Q: The target is a bacterial toxin, with this sequence: MIFDWNNEKNMMLKRNRNISFEQIIVAIEQDGLLDILENPNKEKYANQLLLLVKIDRYVYVVPCVLENNICFLKTIFPSRKYTAKYLDWEGEENE

The starting binder is a nanobody, numbered sequentially along its chain: AVQLQASGGGFVQPGGSLRLSCAASGFTFLAYTIGWFRQAPGKEREFVSAIRLFTGRTYYADSVKGRFTISRDNSKNTVYLQMNSLRAEDTATYYCARLRGKEIPGLEDPEGYDVWGQGTQVTVSS

Predicted complex (target, then binder):
């Protein structure tokens, strides 16, 4: 698997969201890839996947396009929905 | 249609080798984990090996570690199980199956798998 991305997008993510595609790669290598979702519109978005990646206490969604052996990462955004779903986020269970 | 096709079983002497294949169709191959299970007569289905196709990470039951190797060919949507140093206790029907994506902790549980191939018979006998 070869990972690729737009360098300007990665710089914007670092600057504006304090996250990078390099961090995604490291997290995947450290067993942080929790799940992979297929795009429901396969006719228009064939080979589009959503990578659900754990970093620290959050799940990030990484849309990507897979072609041959290259996985092109499009963006990174955190998800409260998937954080709750996959990490059993128990912020409410306290005393 | 989502399908898995297992093949490559046969009759072999102890110490011999076989290579099983599992050809997949009808789904995005790299999004899933493929596992191998085996079942001997009168026994429950037993986990053998699995591979997470996106990362290439492999998993093995203790009873087969060092003797079996799981691999993939993404261009052919195929998973392989190379079985070396075969023993009589490896005699079973072998099945490949697809794990439901978020069930990694259930990797060794057959109920965590949603698509099953037909079995292929492996017989190890002197």
């Amino acid at each position: 698997m070869i990972f690729d991305w737009n360098n300007e997008k990665n710089m914007m993510l670092k600057r504006n969201r304090n996250i990078s595609f390099e961090q995604i790669i490291v997290a995947i290598e450290q067993d942080g890839l929790l799940d992979i979702l297929e795009n429901p519109n396969k006719e228009k978005y064939a080979n589009q996947l959503l990578l659900l990646v754990k970093i620290d206490r959050y799940v990030y969604v990484v849309p990507c396009v897979l072609e041959n052996n290259i996985c092109f990462l499009k963006t990174i955004f955190p998800s409260r929905k998937y954080t709750a779903k996959y990490l059993d986020w128990e912020g409410e269970e306290n005393e | 249609a989502v399908q898995l096709q297992a093949s490559g079983g046969g009759f072999v002497q102890p110490g011999g080798s076989l290579r099983l294949s599992c050809a997949a169709s009808g789904f995005t191959f790299l999004a899933y984990t493929i596992g191998w299970f085996r079942q001997a007569p009168g026994k429950e289905r037993e986990f053998v090996s699995a591979i997470r196709l996106f990362t290439g990470r492999t998993y093995y039951a203790d009873s087969v570690k060092g003797r079996f190797t799981i691999s993939r060919d993404n261009s052919k949507n195929t998973v392989y199980l190379q079985m070396n140093s075969l023993r009589a206790e490896d005699t079973a029907t072998y099945y490949c199956a697809r794990l439901r994506g978020k069930e990694i902790p259930g990797l060794e549980d057959p109920e965590g798998y949603d698509v099953w191939g037909q079995g292929t018979q492996v017989t190890v006998s002197s």

All structures and binding outcomes here are computed predictions, not measurements.

The first variant changes the binder's Tyr32 to Val in CDR1 and Gly101 to Ser in CDR3. Tyr32 rests against target Glu38, while Gly101 grazes target Leu34 and Asp35. Is weaker binding predicted?

A: No, better binding is predicted, and both mutations carry forward. Val32 has no lasting contact, Ser101 skims target Asp35, Ile36 and Leu37, and binder Lys102 gains a backbone hydrogen bond to Asp35. That bond may help, but neither mutation can be credited alone.

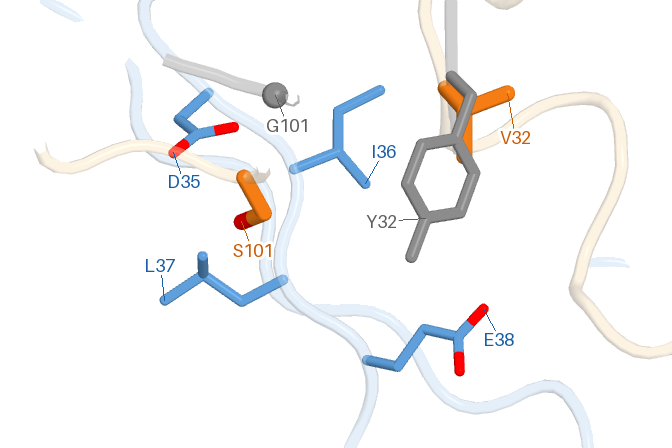
Gly101 to Ser and Tyr32 to Val, with old side chains gray, new ones orange, and target Asp35, Ile36, Leu37 and Glu38 blue. Here and below, any dashes link polar atoms that lie close in one sampled model; the text follows the consensus of the predictions, so the two can differ.

Q: In CDR2, Phe54 nestles among target Met1, Phe3, Leu33, Ile36, Leu51 and Cys71. What is the verdict on Phe54 to Leu: tighter, looser or the same?

A: Far looser than the best design so far, by prediction. No reliable pose emerges, perhaps because leucine is too small to fill this hydrophobic pocket.

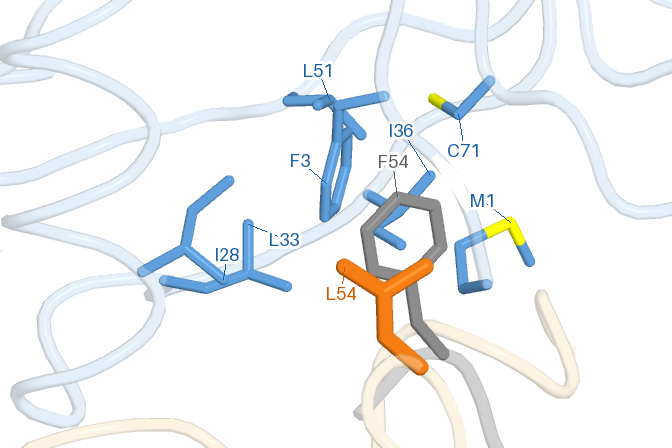
Phe54 to Leu among target Met1, Phe3, Leu33 and Ile36.

Q: Binder Lys102 lies against target Tyr86, besides bonding to Asp35. Would Lys102 to Gly likely compromise the hold?

A: Unlikely; the predicted hold tightens, so glycine stays. Its backbone bonds to target Asp35 and Lys85, and binder Leu30 picks up target Met1. Shedding the side chain may let the loop settle more comfortably.

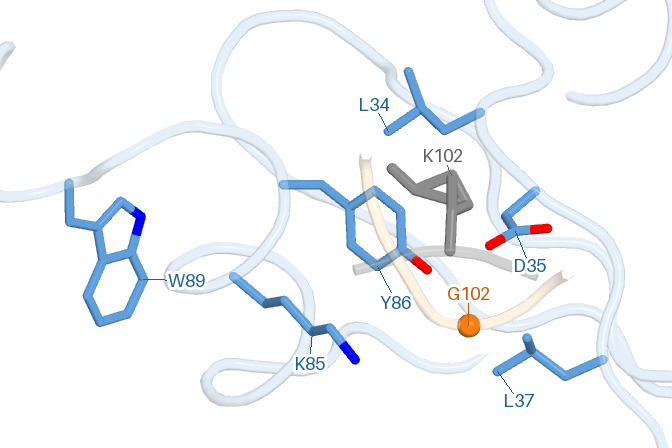
Lys102 to Gly near target Asp35, Lys85 and Tyr86.

Q: A quick check on Gly102 to Glu, at the residue making those backbone bonds: gain, loss or wash?

A: A large predicted loss. Glu102 keeps the bonds and adds a backbone bond to target Tyr86, contact with Leu37 and a salt bridge to Lys85, so the contacts don't explain it. Since glycine also beats lysine, a long side chain of either charge may strain the loop.

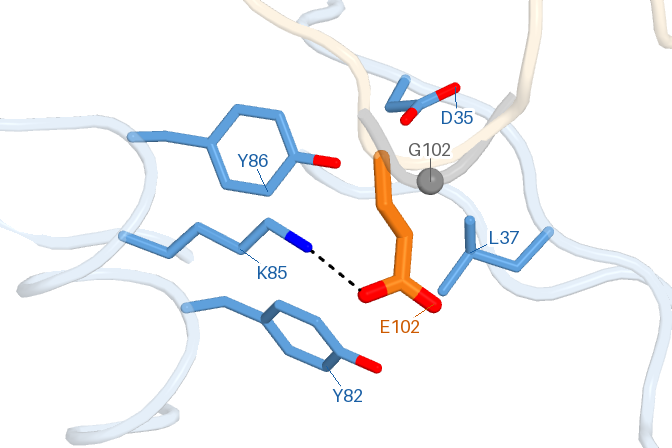
Gly102 to Glu beside target Asp35, Leu37, Lys85 and Tyr86.

Q: Next come Phe54 to Trp, Thr55 to Tyr and Glu103 to Lys. Phe54 fills the pocket, Thr55 brushes target Ile28 and Leu33, and Glu103 brushes target Asp35 and Tyr86. Is weaker binding expected?

A: Yes, weaker binding is expected. Trp54 loses target Cys71, although Tyr55 bonds to the target backbone at Ile28 and Leu33, and Lys103 does so at Tyr86. Extra bulk may spoil the pocket's fit, but the effects can't be separated.

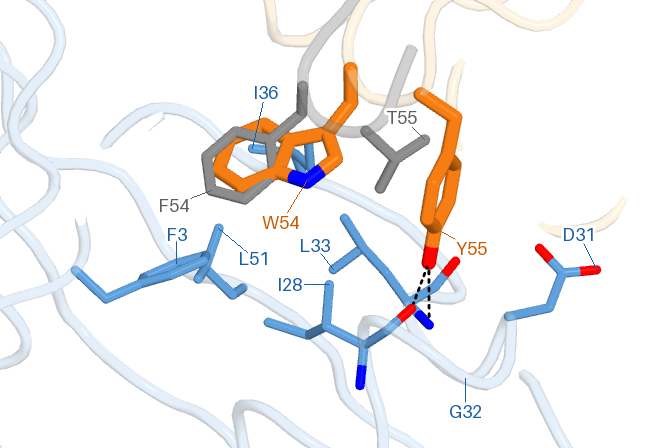
Phe54 to Trp and Thr55 to Tyr with target Phe3, Ile28, Asp31 and Leu33.

Q: Binder Ala31 touches target Leu49, and Phe54 sits in the pocket with Thr55 at its rim. Is Ala31 to Ser with Phe54 to Arg and Thr55 to Ser tighter, looser or the same?

A: Much looser in the prediction, with no dependable pose. Burying arginine's charge among hydrophobic residues is a plausible cause, though the serines may contribute.

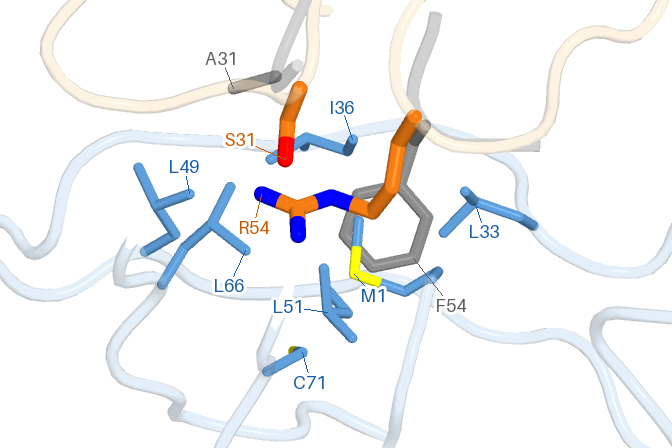
Phe54 to Arg and Ala31 to Ser, laid onto the earlier pose, with target Leu33, Ile36 and Leu49.

Q: Binder Leu30 contacts target Met1 and Leu66, Arg52 skims target Leu33 through Ile36, and Glu103 grazes target Asp35 and Tyr86. Would Leu30 to Lys, Arg52 to Met and Glu103 to Val compromise the hold?

A: Yes, a weaker hold is predicted. Lys30 keeps Leu66 and bonds to target Asn68's backbone but loses Met1, while Met52 and Val103 make only glancing contact. Lost hydrophobic packing may be part of the cost.

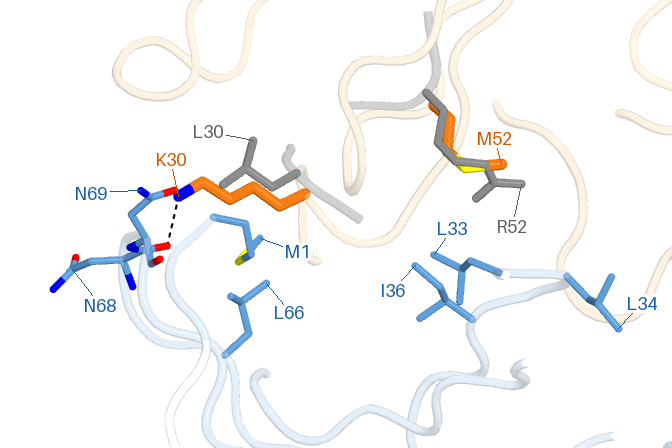
Leu30 to Lys and Arg52 to Met with target Met1, Leu33, Leu66 and Asn68.

Q: Take Arg57 to Lys, Ser101 to Leu and Gly106 to Leu. Arg57 forms a salt bridge with target Asp31, Ser101 skims target Asp35 through Leu37, and Gly106 has no stable contact. Gain, loss or wash?

A: A predicted gain, and all three carry forward. Lys57 keeps the salt bridge, Leu101 lies across target Ile36, Leu37 and Glu38, and Leu106 finds no steady partner. Binder Arg52 also bonds to target Leu33's backbone. Covering the target strand with leucine may help, though this variant doesn't isolate it.

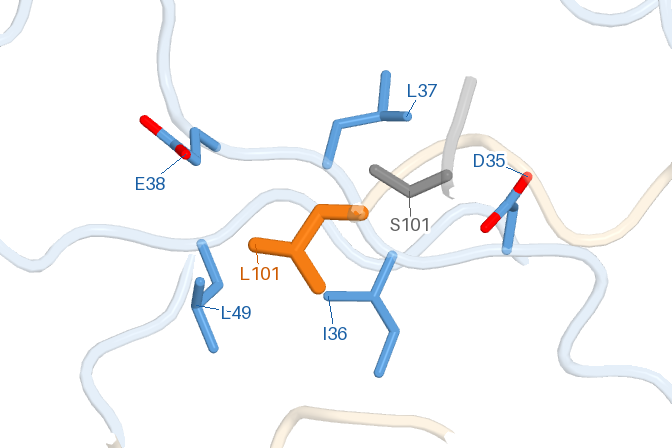
Ser101 to Leu along target Ile36, Leu37 and Glu38.

Q: Binder Val32 has no lasting contact. Is the Val32 to Tyr variant predicted to bind less well?

A: No, better binding is predicted, so tyrosine returns to the best design so far. It only brushes target Glu38, which hardly explains the gain; it may instead support the binder's own loops.

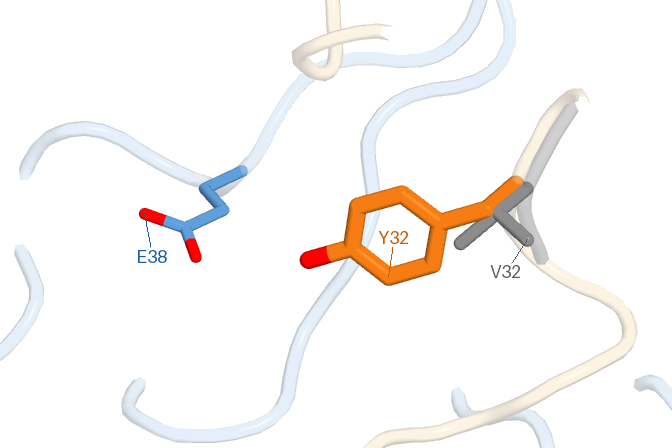
Val32 to Tyr near target Glu38.

Q: Binder Phe54 now reaches target Ile28 and Leu66 as well as its earlier partners. What is the verdict on Phe54 to Leu in this setting?

A: Looser, as modelled. Leu54 retains only target Met1, Ile36 and Leu66, suggesting that it can't span the pocket as the ring does.

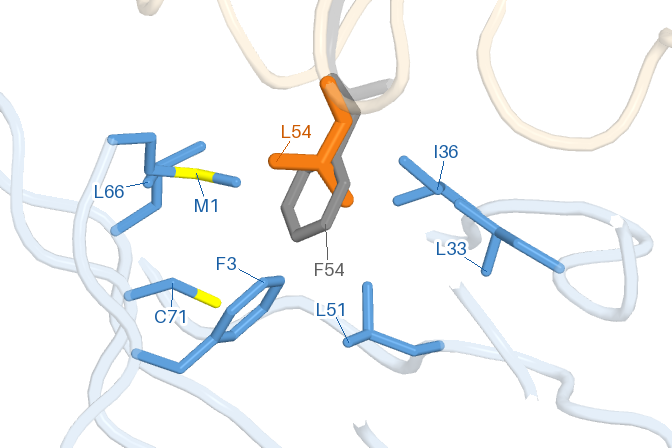
Phe54 to Leu among target Met1, Phe3, Ile36 and Leu66.

Q: Binder Ala31 now lightly touches target Ile36, Leu49 and Leu66. Is Ala31 to Asp likely to compromise the hold?

A: Yes, severely, according to the prediction, and no trustworthy pose remains. A carboxylate would probably give up water here without finding a polar partner.

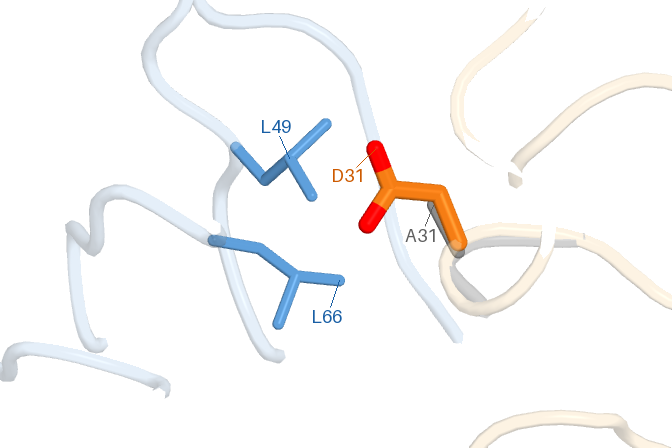
Ala31 to Asp, laid onto the earlier pose, beside target Leu49 and Leu66.

Q: In CDR3, Ile104 leans on target Asp35 and bonds to it through the backbone. Is Ile104 to Arg a gain, loss or wash?

A: A predicted wash, so isoleucine stays. Arg104 keeps that bond and adds others to target Lys85 and Tyr86, but binder Leu101 loses target Leu37, and binder Gly102 loses its Asp35 bond. The gains and losses may cancel.

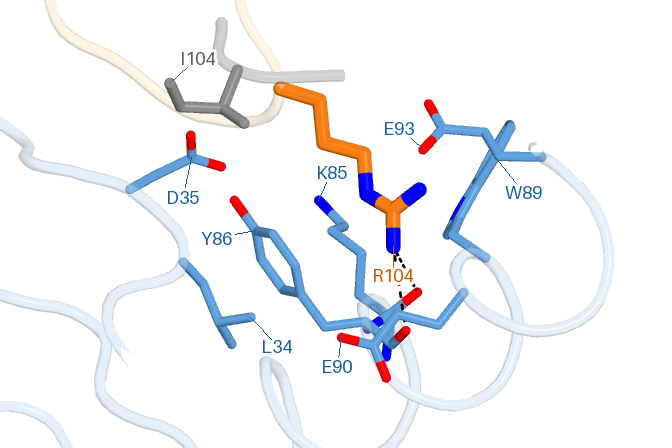
Ile104 to Arg with target Asp35, Lys85 and Tyr86.

Q: Binder Leu101 covers target Ile36 through Glu38, and Glu103 grazes target Asp35. Is weaker binding expected from Leu101 to Asn with Glu103 to Ala?

A: Yes, weaker binding is expected. Asn101 loses Ile36, although Ala103 gains a backbone bond to Asp35. A polar amide may cover the strand poorly, but either mutation could be responsible.

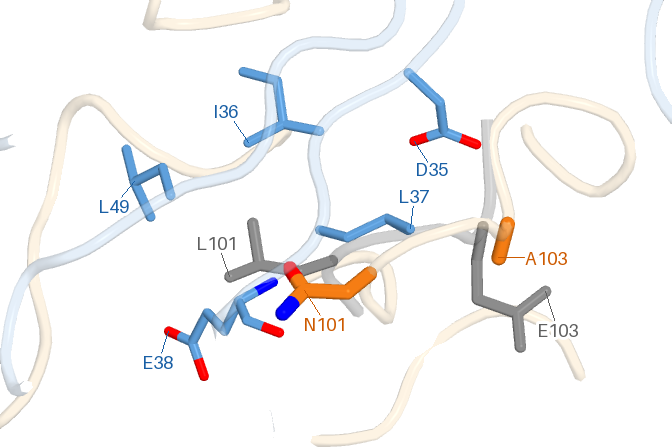
Leu101 to Asn and Glu103 to Ala along target Asp35 through Glu38.

Q: Back in the target's hydrophobic pocket, is Phe54 to Ile tighter, looser or the same?

A: Far looser, by prediction. Ile54 reaches only target Met1 and Ile36. Like leucine, it seems to lack the ring's reach and flat shape, so hydrophobicity alone appears insufficient.

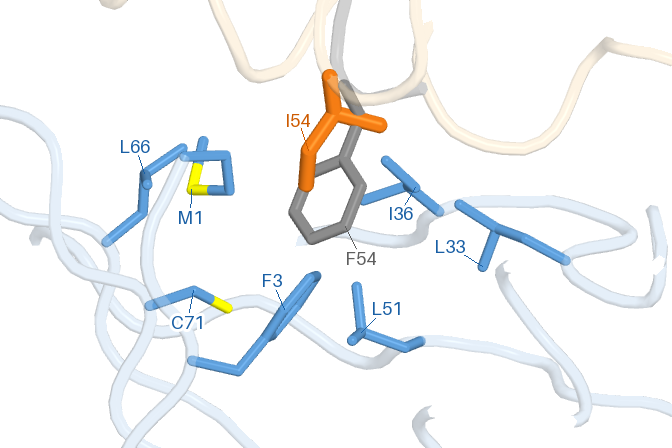
Phe54 to Ile among target Met1, Phe3, Ile36 and Leu51.

Q: Would Leu101 to Arg, replacing the packing against target Ile36, Leu37 and Glu38, compromise the hold?

A: Yes, the predicted hold is much weaker. Arg101 bonds to Ile36's backbone and forms a salt bridge with Glu38, but loses Leu37, while binder Leu30 loses target Met1 and Asn69. The polar bonds apparently don't repay the disturbed packing.

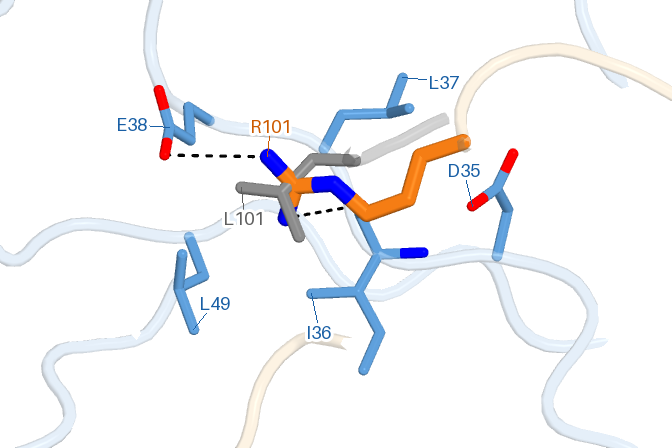
Leu101 to Arg beside target Ile36, Leu37 and Glu38.

Q: Binder Gly102 now makes backbone bonds to target Asp35 and Ile36, and Pro105 rests on target Tyr86 and Trp89. Gly102 to Glu with Pro105 to Ile: gain, loss or wash?

A: A large computed loss. Glu102 keeps those bonds and again pairs with target Lys85, while Ile105 has no steady contact. Glutamate is already costly alone, and losing proline's contact with the aromatic rings may add to that.

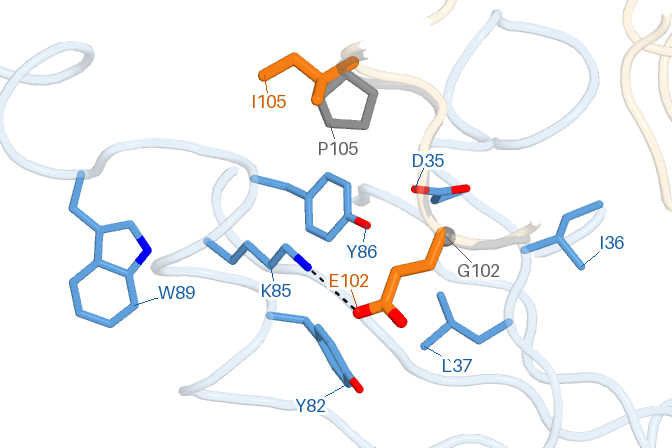
Gly102 to Glu and Pro105 to Ile with target Asp35, Lys85, Tyr86 and Trp89.

Q: Consider Arg52 to Asn, Leu101 to Trp and Glu103 to Asp. Arg52 bonds to target Leu33's backbone, Leu101 covers the strand, and Glu103 brushes target Asp35. Is weaker binding predicted?

A: Yes, far weaker binding is predicted. Asn52 loses the bond, Trp101 trades target Leu37 for Leu49, and Asp103 still only brushes Asp35. Shorter reach at 52 and excess bulk at 101 could both matter.

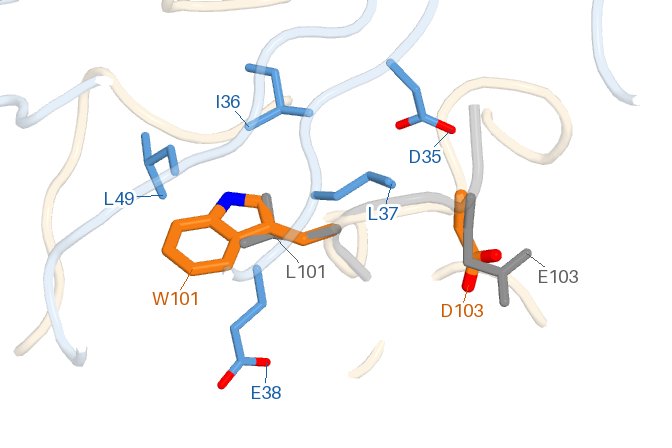
Leu101 to Trp and Glu103 to Asp near target Asp35, Leu37 and Leu49.

Q: Binder Ile104 still touches target Asp35 and bonds to it through the backbone. Is Ile104 to Met tighter, looser or the same?

A: About the same, as modelled, so isoleucine stays. Met104 keeps both contacts. With arginine also tolerated, the backbone probably matters more here than the side chain.

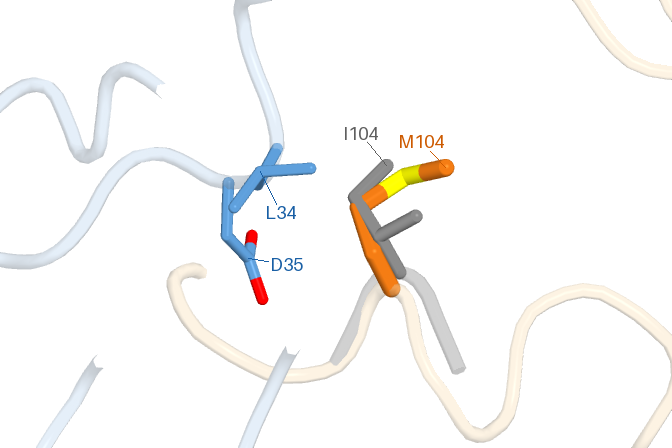
Ile104 to Met beside target Leu34 and Asp35.

Q: Binder Arg52 bonds to target Leu33, Lys57 pairs with target Asp31, and Leu101 covers the strand. Would Arg52 to Ile, Lys57 to Arg and Leu101 to Ile compromise the hold?

A: Yes, the predicted hold is much weaker, and the pose shifts. Ile52 has no stable contact, Arg57 keeps the salt bridge, and Ile101 sits on target Asp35 and Ile36. The lost bond and altered packing may together unseat the binder.

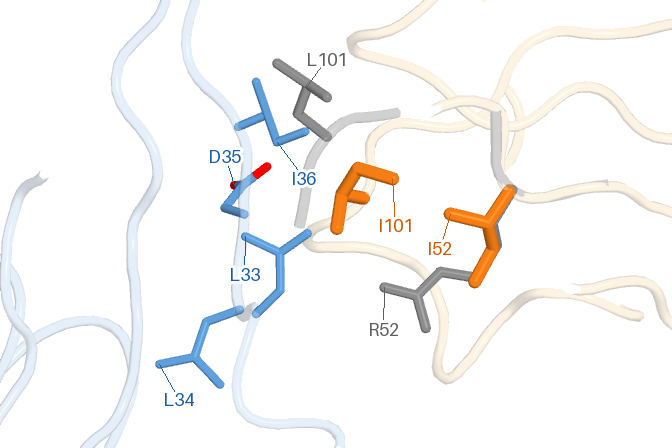
Leu101 to Ile and Arg52 to Ile, with the old binder laid onto the new pose, beside target Leu33 through Ile36.

Q: Which design is best overall?

A: The one that differs from the start by Arg57 to Lys, Gly101 to Leu, Lys102 to Gly and Gly106 to Leu. It is predicted to bind far better than the start, with a confidently modelled interface. Its sequence is: AVQLQASGGGFVQPGGSLRLSCAASGFTFLAYTIGWFRQAPGKEREFVSAIRLFTGKTYYADSVKGRFTISRDNSKNTVYLQMNSLRAEDTATYYCARLRLGEIPLLEDPEGYDVWGQGTQVTVSS

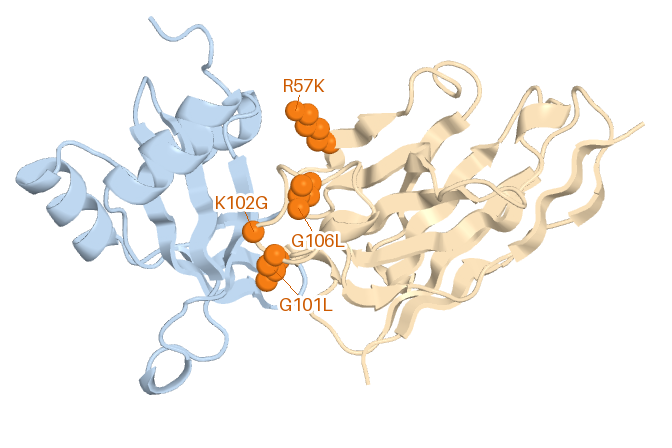
The final complex, with the target pale blue, the binder pale orange, and side chains that differ from the start as orange spheres.

Q: What does this target want from a binder?

A: The predictions favor phenylalanine at binder position 54 to fill the hydrophobic pocket, leucine at 101 across target Ile36 through Glu38, and glycine at 102, whose backbone bonds to that strand. They also prefer tyrosine to valine at 32. Supporting contacts, none tested alone, come from binder Leu30 on target Met1, Arg52 bonding to target Leu33, a positive charge at 57 facing target Asp31, and Pro105 on target Tyr86 and Trp89. Position 104 appears tolerant.

They disfavor smaller aliphatic side chains at 54, aspartate at 31, arginine at 101 and long charged residues at 102, even where a new salt bridge forms.